Side-chain changes in a minibinder against a Bro-N domain protein

The target, a Bro-N domain-containing protein from Enterobacterales, presents a site where aromatic and aliphatic side chains lie among charged and polar groups. The chemical problem is to cover nonpolar surface without stripping water from polar groups and leaving them unpartnered. All structures and binding effects described here are computed, not measured.

Target sequence: MTALVVTPFSFENHQIRTVSINGNPWFIASDVCLALKISNVSDALYKLDDDERLYLGLTEAQKIDKMAREINIISESGMYTLVLLSLPM

Starting binder, 88 residues: MSIEELRRRYRRLFRRLTKEARGNLPEAVRLLRELEEHAEELKRFDPEIASLFIFLVEIVVKILFPNAESPEDRRAKEEAEEIVRRMR

Structure prediction before any mutation:
């Protein structure tokens, strides 16, 4: 059984929470968007490929944040994609 | 270079890095050197975004690079950590 282990990493004045799934890092989408100053998390997730995002429902989300009803996570390639899309043209 | 082309190139590099970090540390280090060059380009363009990109690379190295058992793997891991330090 794969357990969700949440490891926060500090970036300047932000914390970006990570979870390891099958040995690969996945990142809490809202944390990444906050650091990138992206207000519409759903729009950001829409821009990613299906294999770059994962929806965590109530049970799994509450293991990360007791008040959460759902949490979206993104892969390392997804996070990198959002970083590049945030660059001015 | 277009944003779409840049995204495709770097996505490919990160996917390869993730694959190689588990059992081919010399190739993983080579991929990190490519990422270092791109991080320098990002710094000139947007230092704040570059800092977040470098932070992502650091997390990947910390999570994916195994505890090194052999002298060769120890050297590769030390080089990877040095590359991340240089990127900052």
């Amino acid at each position: 059984m794969t357990a969700l282990v949440v490891t926060p990493f500090s970036f300047e004045n932000h914390q970006i929470r990570t979870v390891s799934i099958n040995g690969n890092p996945w990142f809490i989408a809202s944390d990444v968007c906050l650091a990138l100053k992206i207000s519409n998390v759903s729009d950001a997730l829409y821009k990613l490929d299906d294999d770059e995002r994962l929806y965590l429902g109530l049970t799994e989300a509450q293991k990360i944040d007791k008040m959460a009803r759902e949490i979206n996570i993104i892969s390392e390639s997804g996070m990198y994609t959002l970083v590049l899309l945030s660059l001015p043209m | 270079m277009s944003i779409e082309e840049l995204r495709r190139r770097y996505r490919r590099l990160f996917r390869r890095l993730t694959k190689e970090a588990r059992g081919n540390l010399p190739e993983a280090v080579r991929l990190l050197r490519e990422l270092e060059e791109h991080a320098e380009e990002l710094k000139r363009f947007d230092p704040e975004i570059a800092s977040l990109f470098i932070f992502l690379v650091e997390i990947v190295v910390k999570i994916l690079f195994p505890n090194a058992e052999s002298p060769e793997d120890r050297r590769a891991k030390e080089e990877a950590e040095e590359i991340v330090r240089r990127m900052r």

Each trial changes the parent sequence, meaning the best design so far, and is compared with it. Target residues are labelled as such, and all others belong to the binder.

Trial 1. The changes are Arg15→Met in helix 1, Arg22→Pro in a loop and Phe53→Tyr in helix 3. The starting binder has no reliable placement on the target, so its contacts are unknown. The binder bearing these changes is predicted to engage the target less tightly than the parent sequence does. Its placement is also uncertain, and no contact explains the decline.

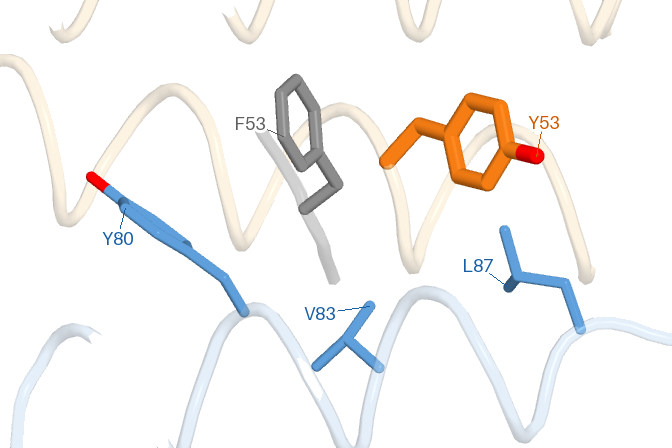
Phe53→Tyr beside target Tyr80, Val83 and Leu87, with the old side chain gray, the new one orange and the target's residues blue. Dashes in these pictures mark polar contacts in a single prediction; the text goes by what most predictions agree on, which may be fewer bonds.

Trial 2. Arg11→Tyr in helix 1 accompanies Phe55→Tyr and Ile63→Ala in helix 3, all at positions without assigned partners. This variant is a weaker predicted binder than the parent sequence. It gives up a charge and some aliphatic bulk, but without a dependable pose neither loss can be tied to the result.

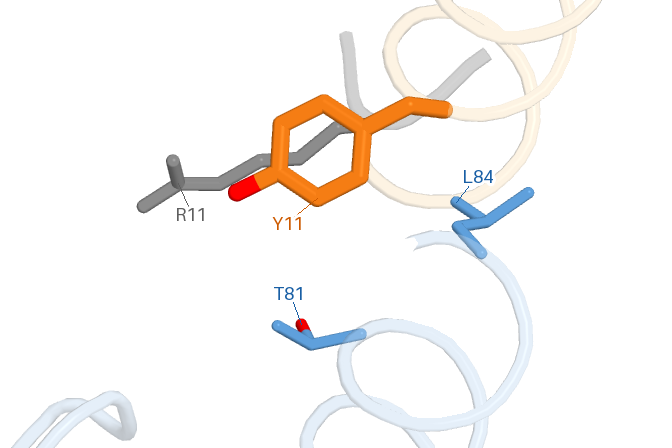
Arg11→Tyr near target Thr81 and Leu84, with the old binder overlaid on the new pose.

Trial 3. Phe53→Lys replaces a helix 3 ring of unknown contacts with a flexible, charged chain. Under this change, the computed affinity moves downward. The pose stays unresolved, so a preference for nonpolar character here is only a tentative inference.

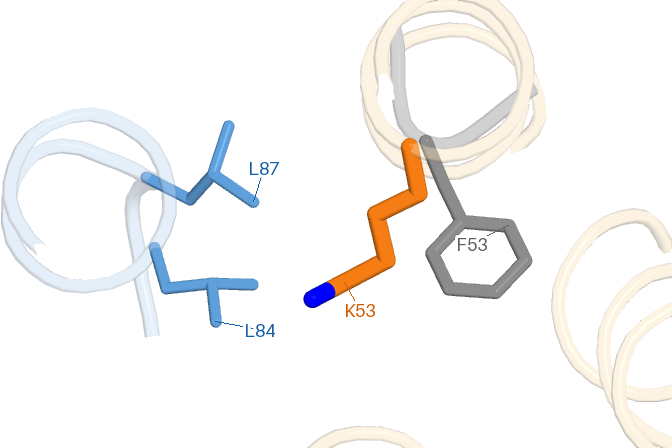
Phe53→Lys near target Leu84 and Leu87, with the old binder overlaid on the new pose.

Trial 4. Phe45→Met in helix 2 joins Ser51→Gly and Leu52→Arg in helix 3, where the original contacts are likewise undefined. The binder bearing them is expected to engage the target less tightly than the parent sequence does. No clear interface emerges. Glycine may loosen the helix, though its effect cannot be separated from the others.

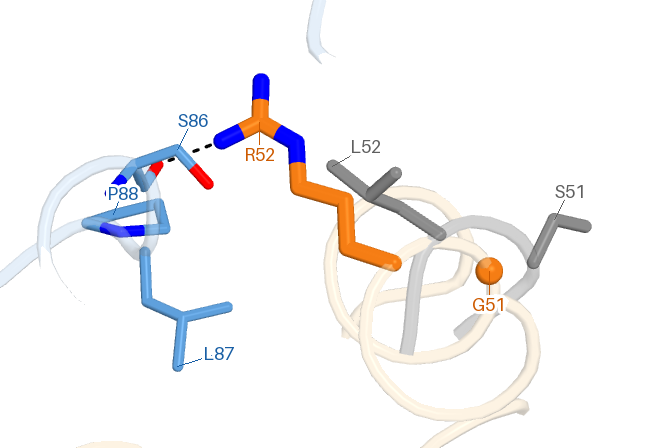
Leu52→Arg and Ser51→Gly near target Ser86, Leu87 and Pro88, with the old binder overlaid on the new pose.

Trial 5. Tyr10→Leu in helix 1 comes with Leu52→Ala and Ile59→Gln in helix 3, and none of the old residues has an established partner. The variant is a weaker modelled binder than the parent sequence. Helix 3 loses nonpolar surface, which may matter, but the placement is too doubtful to confirm this.

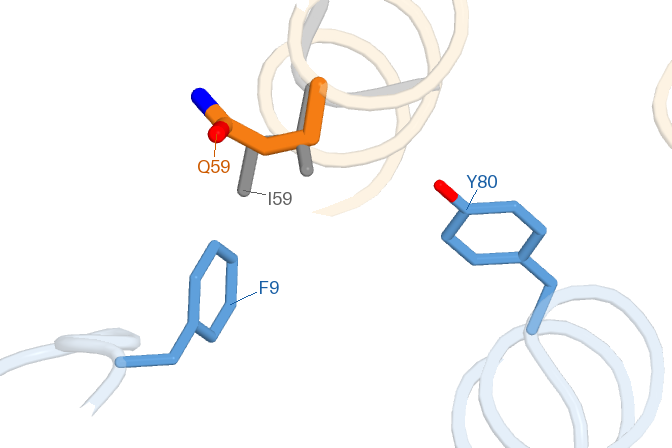
Ile59→Gln near target Phe9 and Tyr80, with the old binder overlaid on the new pose.

Trial 6. Tyr10→Met, Arg22→Thr and Ile59→Trp alter helix 1, a loop and helix 3, again with no known contacts. Under these changes, the predicted affinity moves downward. Tryptophan needs much more room than isoleucine, but there is no trustworthy pose in which to judge its fit.

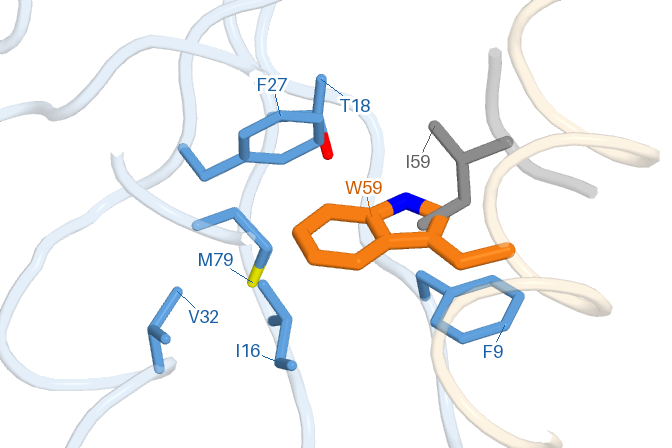
Ile59→Trp among target Phe9, Ile16, Thr18, Phe27, Val32 and Met79.

Trial 7. Arg11→Pro and Phe14→Val in helix 1 combine with Phe55→Lys in helix 3, replacing residues whose partners are undetermined. The binder bearing them is computed to engage the target less tightly than the parent sequence does, so the starting design remains the parent. The pose is still ambiguous. Proline and valine both suit helices poorly, which offers one possible explanation.

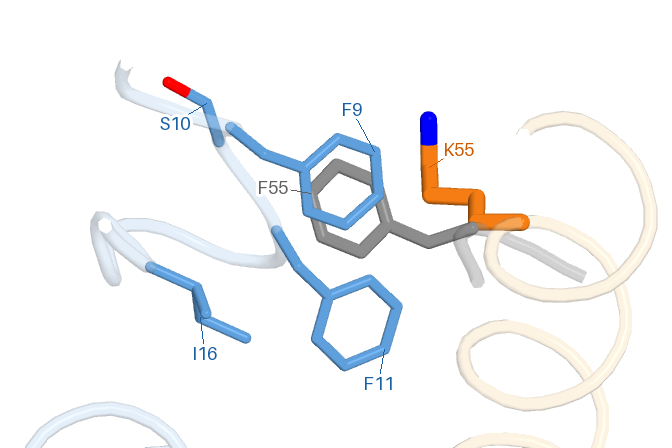
Phe55→Lys beside target Phe9, Ser10, Phe11 and Ile16.

Trial 8. Thr18→Val in helix 1, Leu64→Arg in helix 3 and Ala68→Val in a loop also replace residues without assigned contacts. This variant is a far stronger predicted binder than the parent sequence, and all three changes carry forward. A well-defined pose appears. Val18 rests against target Glu76, Ser77 and Tyr80, Arg64 forms a salt bridge with target Glu76, and Val68 has no consistent partner. Swapping a hydroxyl for a methyl may ease burial at position 18 while the charge pair fixes the orientation, but this trial isolates neither effect.

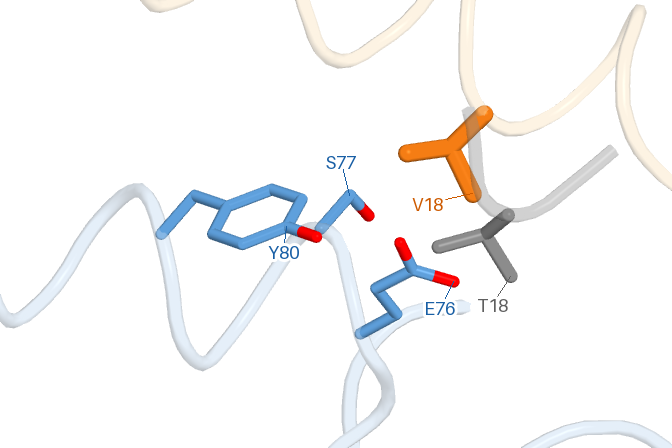
Thr18→Val near target Glu76, Ser77 and Tyr80, with the old binder overlaid on the new pose.

Trial 9. Arg64→Phe puts an aromatic ring in place of the helix 3 residue that pairs with target Glu76. Under this change, the computed affinity moves sharply downward. The binder loses its defined placement despite keeping Val18 and Val68. Since the original leucine also goes with an uncertain pose, the salt bridge probably supplies an anchor that nonpolar bulk cannot.

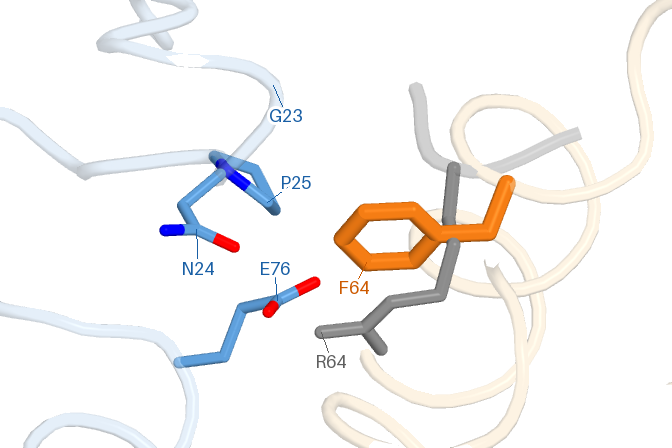
Arg64→Phe beside target Gly23, Asn24, Pro25 and Glu76.

Trial 10. Phe14→Leu changes a helix 1 residue lying against target Tyr80. The binder bearing it is predicted to engage the target more tightly than the parent sequence does, and it becomes the new parent. Leu14 still meets target Tyr80. Arg7 gains a hydrogen bond to the backbone of target Pro88, Asp46 reaches that same proline, and Arg11 settles against target Leu84. In exchange, Arg15 loses its salt bridge to target Asp49, and Leu35 and Ser51 leave target Tyr80 and Phe11, respectively. The smaller, helix-friendly leucine may let the binder seat itself more favorably.

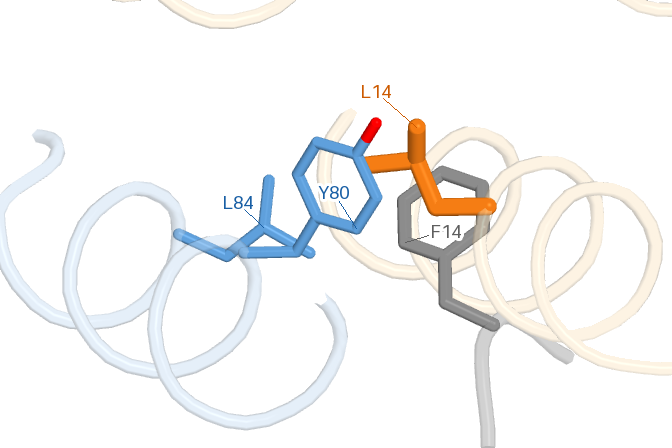
Phe14→Leu beside target Tyr80 and Leu84.

Trial 11. Ile49→Asn introduces an amide where helix 3 contacts target Leu87. This variant is a far weaker modelled binder than the parent sequence. Asn49 only grazes target Leu36 and Ser86. Elsewhere, Arg64 loses a hydrogen bond to target Asn24, Ile3 slips from target Pro88 to Met89, and Arg11 leaves target Leu84 for the target's Glu52 and Lys47 backbone. The new polar contacts apparently cannot repay the lost hydrophobic packing and the accompanying shift.

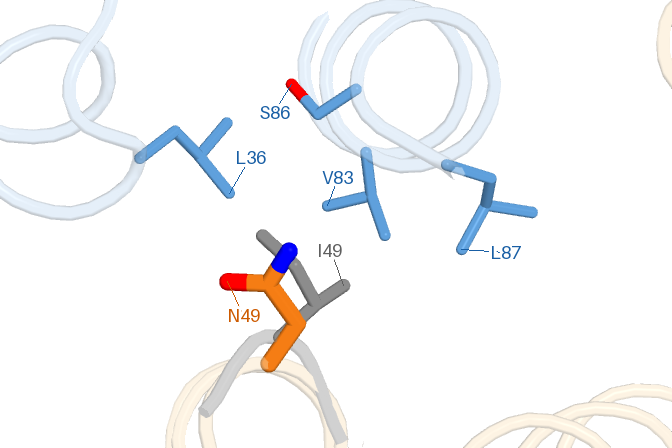
Ile49→Asn among target Leu36, Val83, Ser86 and Leu87.

Trial 12. The changes are Leu14→Val, Leu52→Val and Arg64→Ile. In the parent sequence, Leu14 meets target Tyr80, Leu52 covers target His14, Ala35 and Leu36, and Arg64 engages target Asn24, Pro25 and Glu76. Under these changes, the predicted affinity moves steeply downward. Val14 keeps its partner, Val52 no longer reaches target Ala35, and Ile64 makes no lasting contact. Ile3 leaves target Pro88, and Arg7 loses its bonds to the backbone of target Leu87 and Pro88. Trial 9 makes the loss of Arg64 a likely cause, although both valines may contribute.

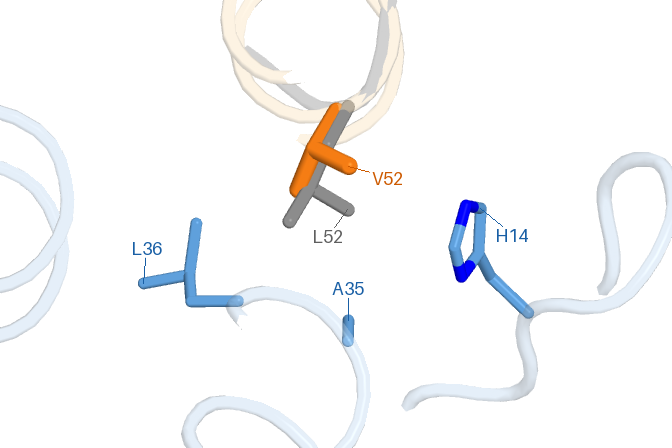
Leu52→Val beside target His14, Ala35 and Leu36.

Trial 13. Leu52→Ile moves the branch point of the helix 3 side chain that covers target His14, Ala35 and Leu36. The binder bearing it is expected to engage the target less tightly than the parent sequence does. Ile52 keeps those partners, but the Arg7, Arg11 and Asp46 contacts gained in trial 10 disappear, and Arg15 pairs with target Asp49 again. Branching next to the backbone may nudge the binder toward its earlier seating.

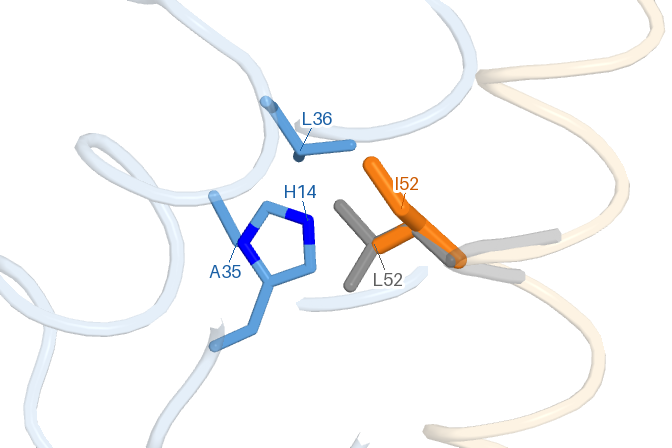
Leu52→Ile beside target His14, Ala35 and Leu36.

Trial 14. Arg22→His changes a loop residue that hydrogen-bonds to target Asn24. This variant is essentially no different from the parent sequence in predicted binding, and Arg22 stays. His22 bonds to the same asparagine, suggesting that this contact needs neither arginine's length nor its full charge.

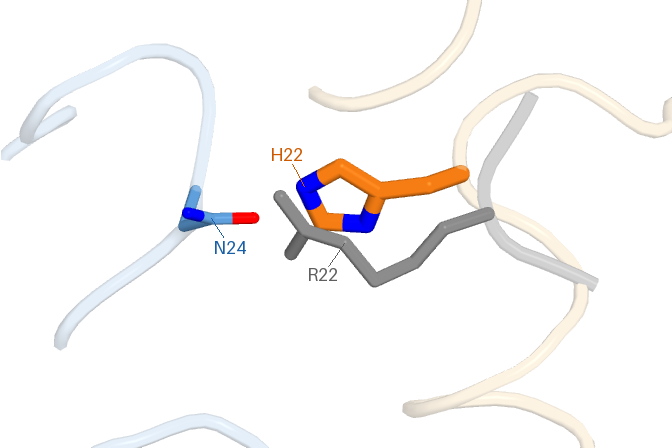
Arg22→His beside target Asn24.

Trial 15. Glu4→Phe in helix 1 accompanies Ile59→Met and Val60→Ile in helix 3. Glu4 brushes target Met89, Ile59 sits against target Phe9, Ile16 and Phe27, and Val60 contacts target Glu76. Under these changes, the modelled affinity moves far downward. The binder can no longer be placed reliably. Reshaping adjacent interface residues may spoil the fit of helix 3, but no single change can be blamed.

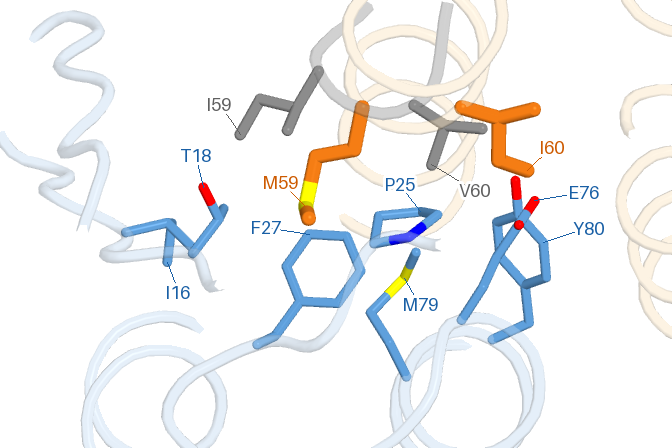
Ile59→Met and Val60→Ile near target Ile16, Phe27, Glu76 and Met79, with the variant overlaid on the earlier design's pose.

Trial 16. Ile59→Pro alone replaces the residue facing target Phe9, Ile16 and Phe27. The binder bearing it is predicted to engage the target far less tightly than the parent sequence does. No credible pose remains. Proline lacks the backbone amide hydrogen that a helix uses, so it probably distorts helix 3 as well as removing the isoleucine's packing.

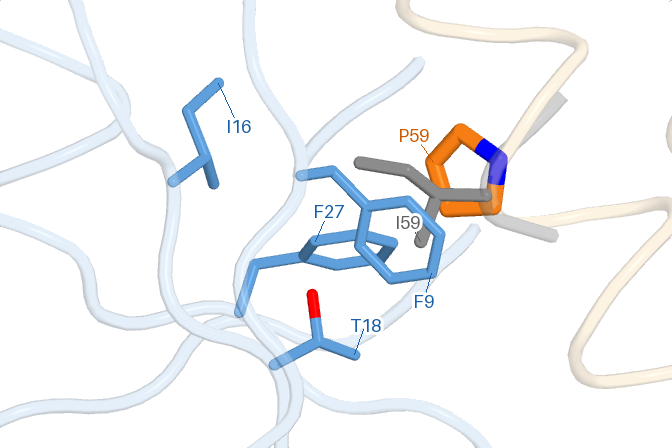
Ile59→Pro among target Phe9, Ile16, Thr18 and Phe27.

Trial 17. Tyr10→Lys changes a helix 1 residue in only glancing contact with target Leu84. This variant is a weaker computed binder than the parent sequence. Lys10 lies more fully against that leucine, but Arg7 loses its bond to the leucine's backbone and Ile3 leaves target Pro88. Arg11 turns from target Leu84 toward the target's Lys47 backbone, Asp49 and Glu52. A closer local contact seems to come at the expense of its neighbors along the helix.

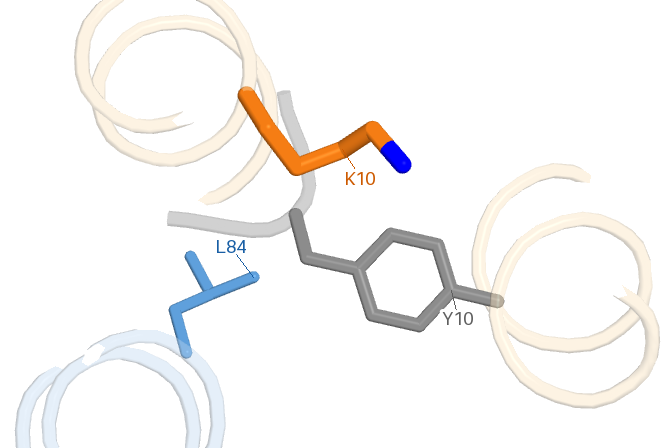
Tyr10→Lys near target Leu84, with the old binder overlaid on the new pose.

Trial 18. Asp46→His changes a loop residue resting on target Pro88. Under this change, the expected affinity moves downward. His46 touches both target Leu87 and Pro88, and Arg15 gains salt bridges to target Asp49 and Glu52. However, Glu48 loses its salt bridge to target Lys37, Arg7 its bond to the backbone of target Leu84, and Ile3 its contact with target Pro88. These losses plausibly outweigh the gains.

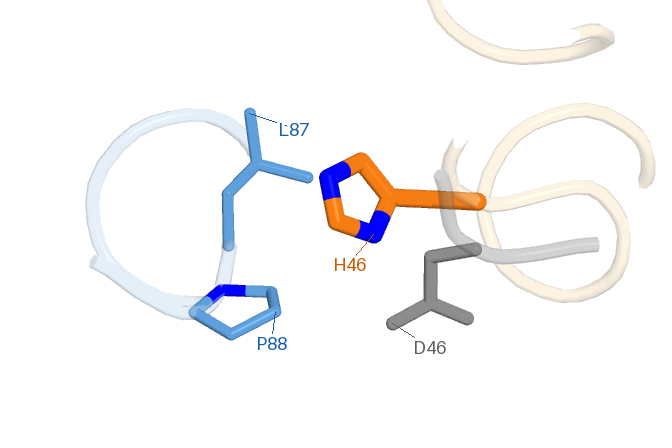
Asp46→His beside target Leu87 and Pro88.

Trial 19. Phe53→Leu replaces the helix 3 ring lying against target Tyr80 and Val83. The binder bearing it is predicted to engage the target about as tightly as the parent sequence does, and Phe53 stays. Leu53 keeps both partners, with some packing contacts gained and lost elsewhere. Alongside the less certain results for tyrosine and lysine, this suggests that hydrophobicity matters more here than aromaticity.

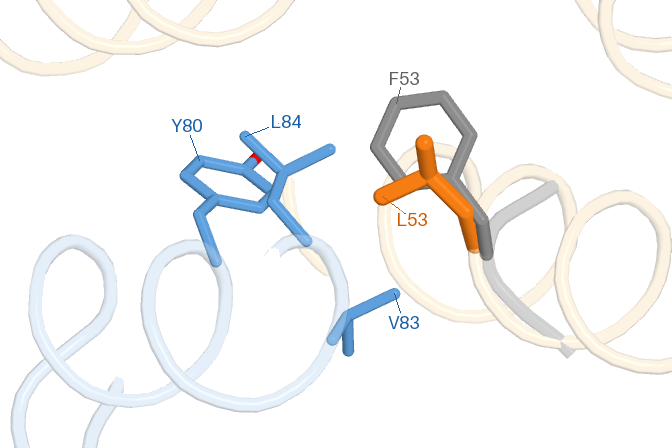
Phe53→Leu beside target Tyr80, Val83 and Leu84.

The best design overall comes from trial 10 and carries Phe14→Leu, Thr18→Val, Leu64→Arg and Ala68→Val. It has a confidently modelled interface and is predicted to bind far more strongly than the starting design.

Final sequence: MSIEELRRRYRRLLRRLVKEARGNLPEAVRLLRELEEHAEELKRFDPEIASLFIFLVEIVVKIRFPNVESPEDRRAKEEAEEIVRRMR

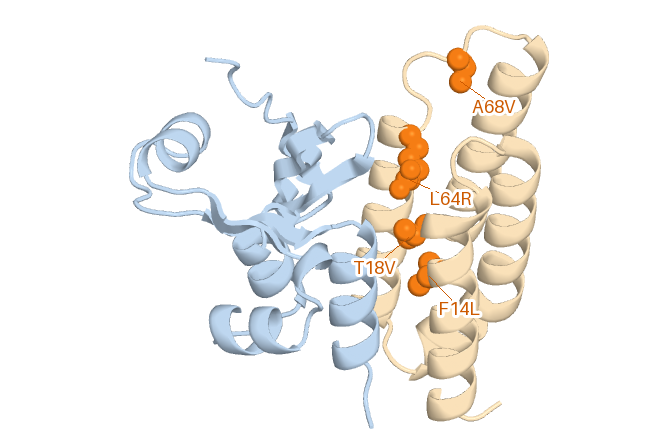
The whole final complex, with the target pale blue, the binder pale orange and the side chains that differ from the start shown as orange spheres.

The predictions favor a binder whose helix 3 presents a hydrophobic face with a polar anchor at one end. Arg64 provides that anchor against target Glu76 and Asn24. Along the face, position 49 favors a nonpolar residue such as isoleucine against target Leu87, position 52 prefers leucine to isoleucine, and position 53 accepts phenylalanine or leucine. Phe55, Leu56, Ile59 and Ile63 cover the target's strands around Phe9, Ile16 and Phe27, although their individual preferences are less well tested.

On helix 1, the predictions favor leucine over phenylalanine at position 14 against target Tyr80, with Val18 alongside, never tested alone. They also favor a seating that keeps Arg7 bonded to the backbone of target Leu84, Leu87 and Pro88. Loop position 22 can reach target Asn24 with either arginine or histidine. The changes to avoid are nonpolar replacements for Arg64, polar residues or proline in the hydrophobic face, lysine at position 10 and histidine at position 46. Extra salt bridges to target Asp49 or Glu52 are no sign of progress in themselves, since the variants that gain them lose other contacts and are predicted to bind more weakly.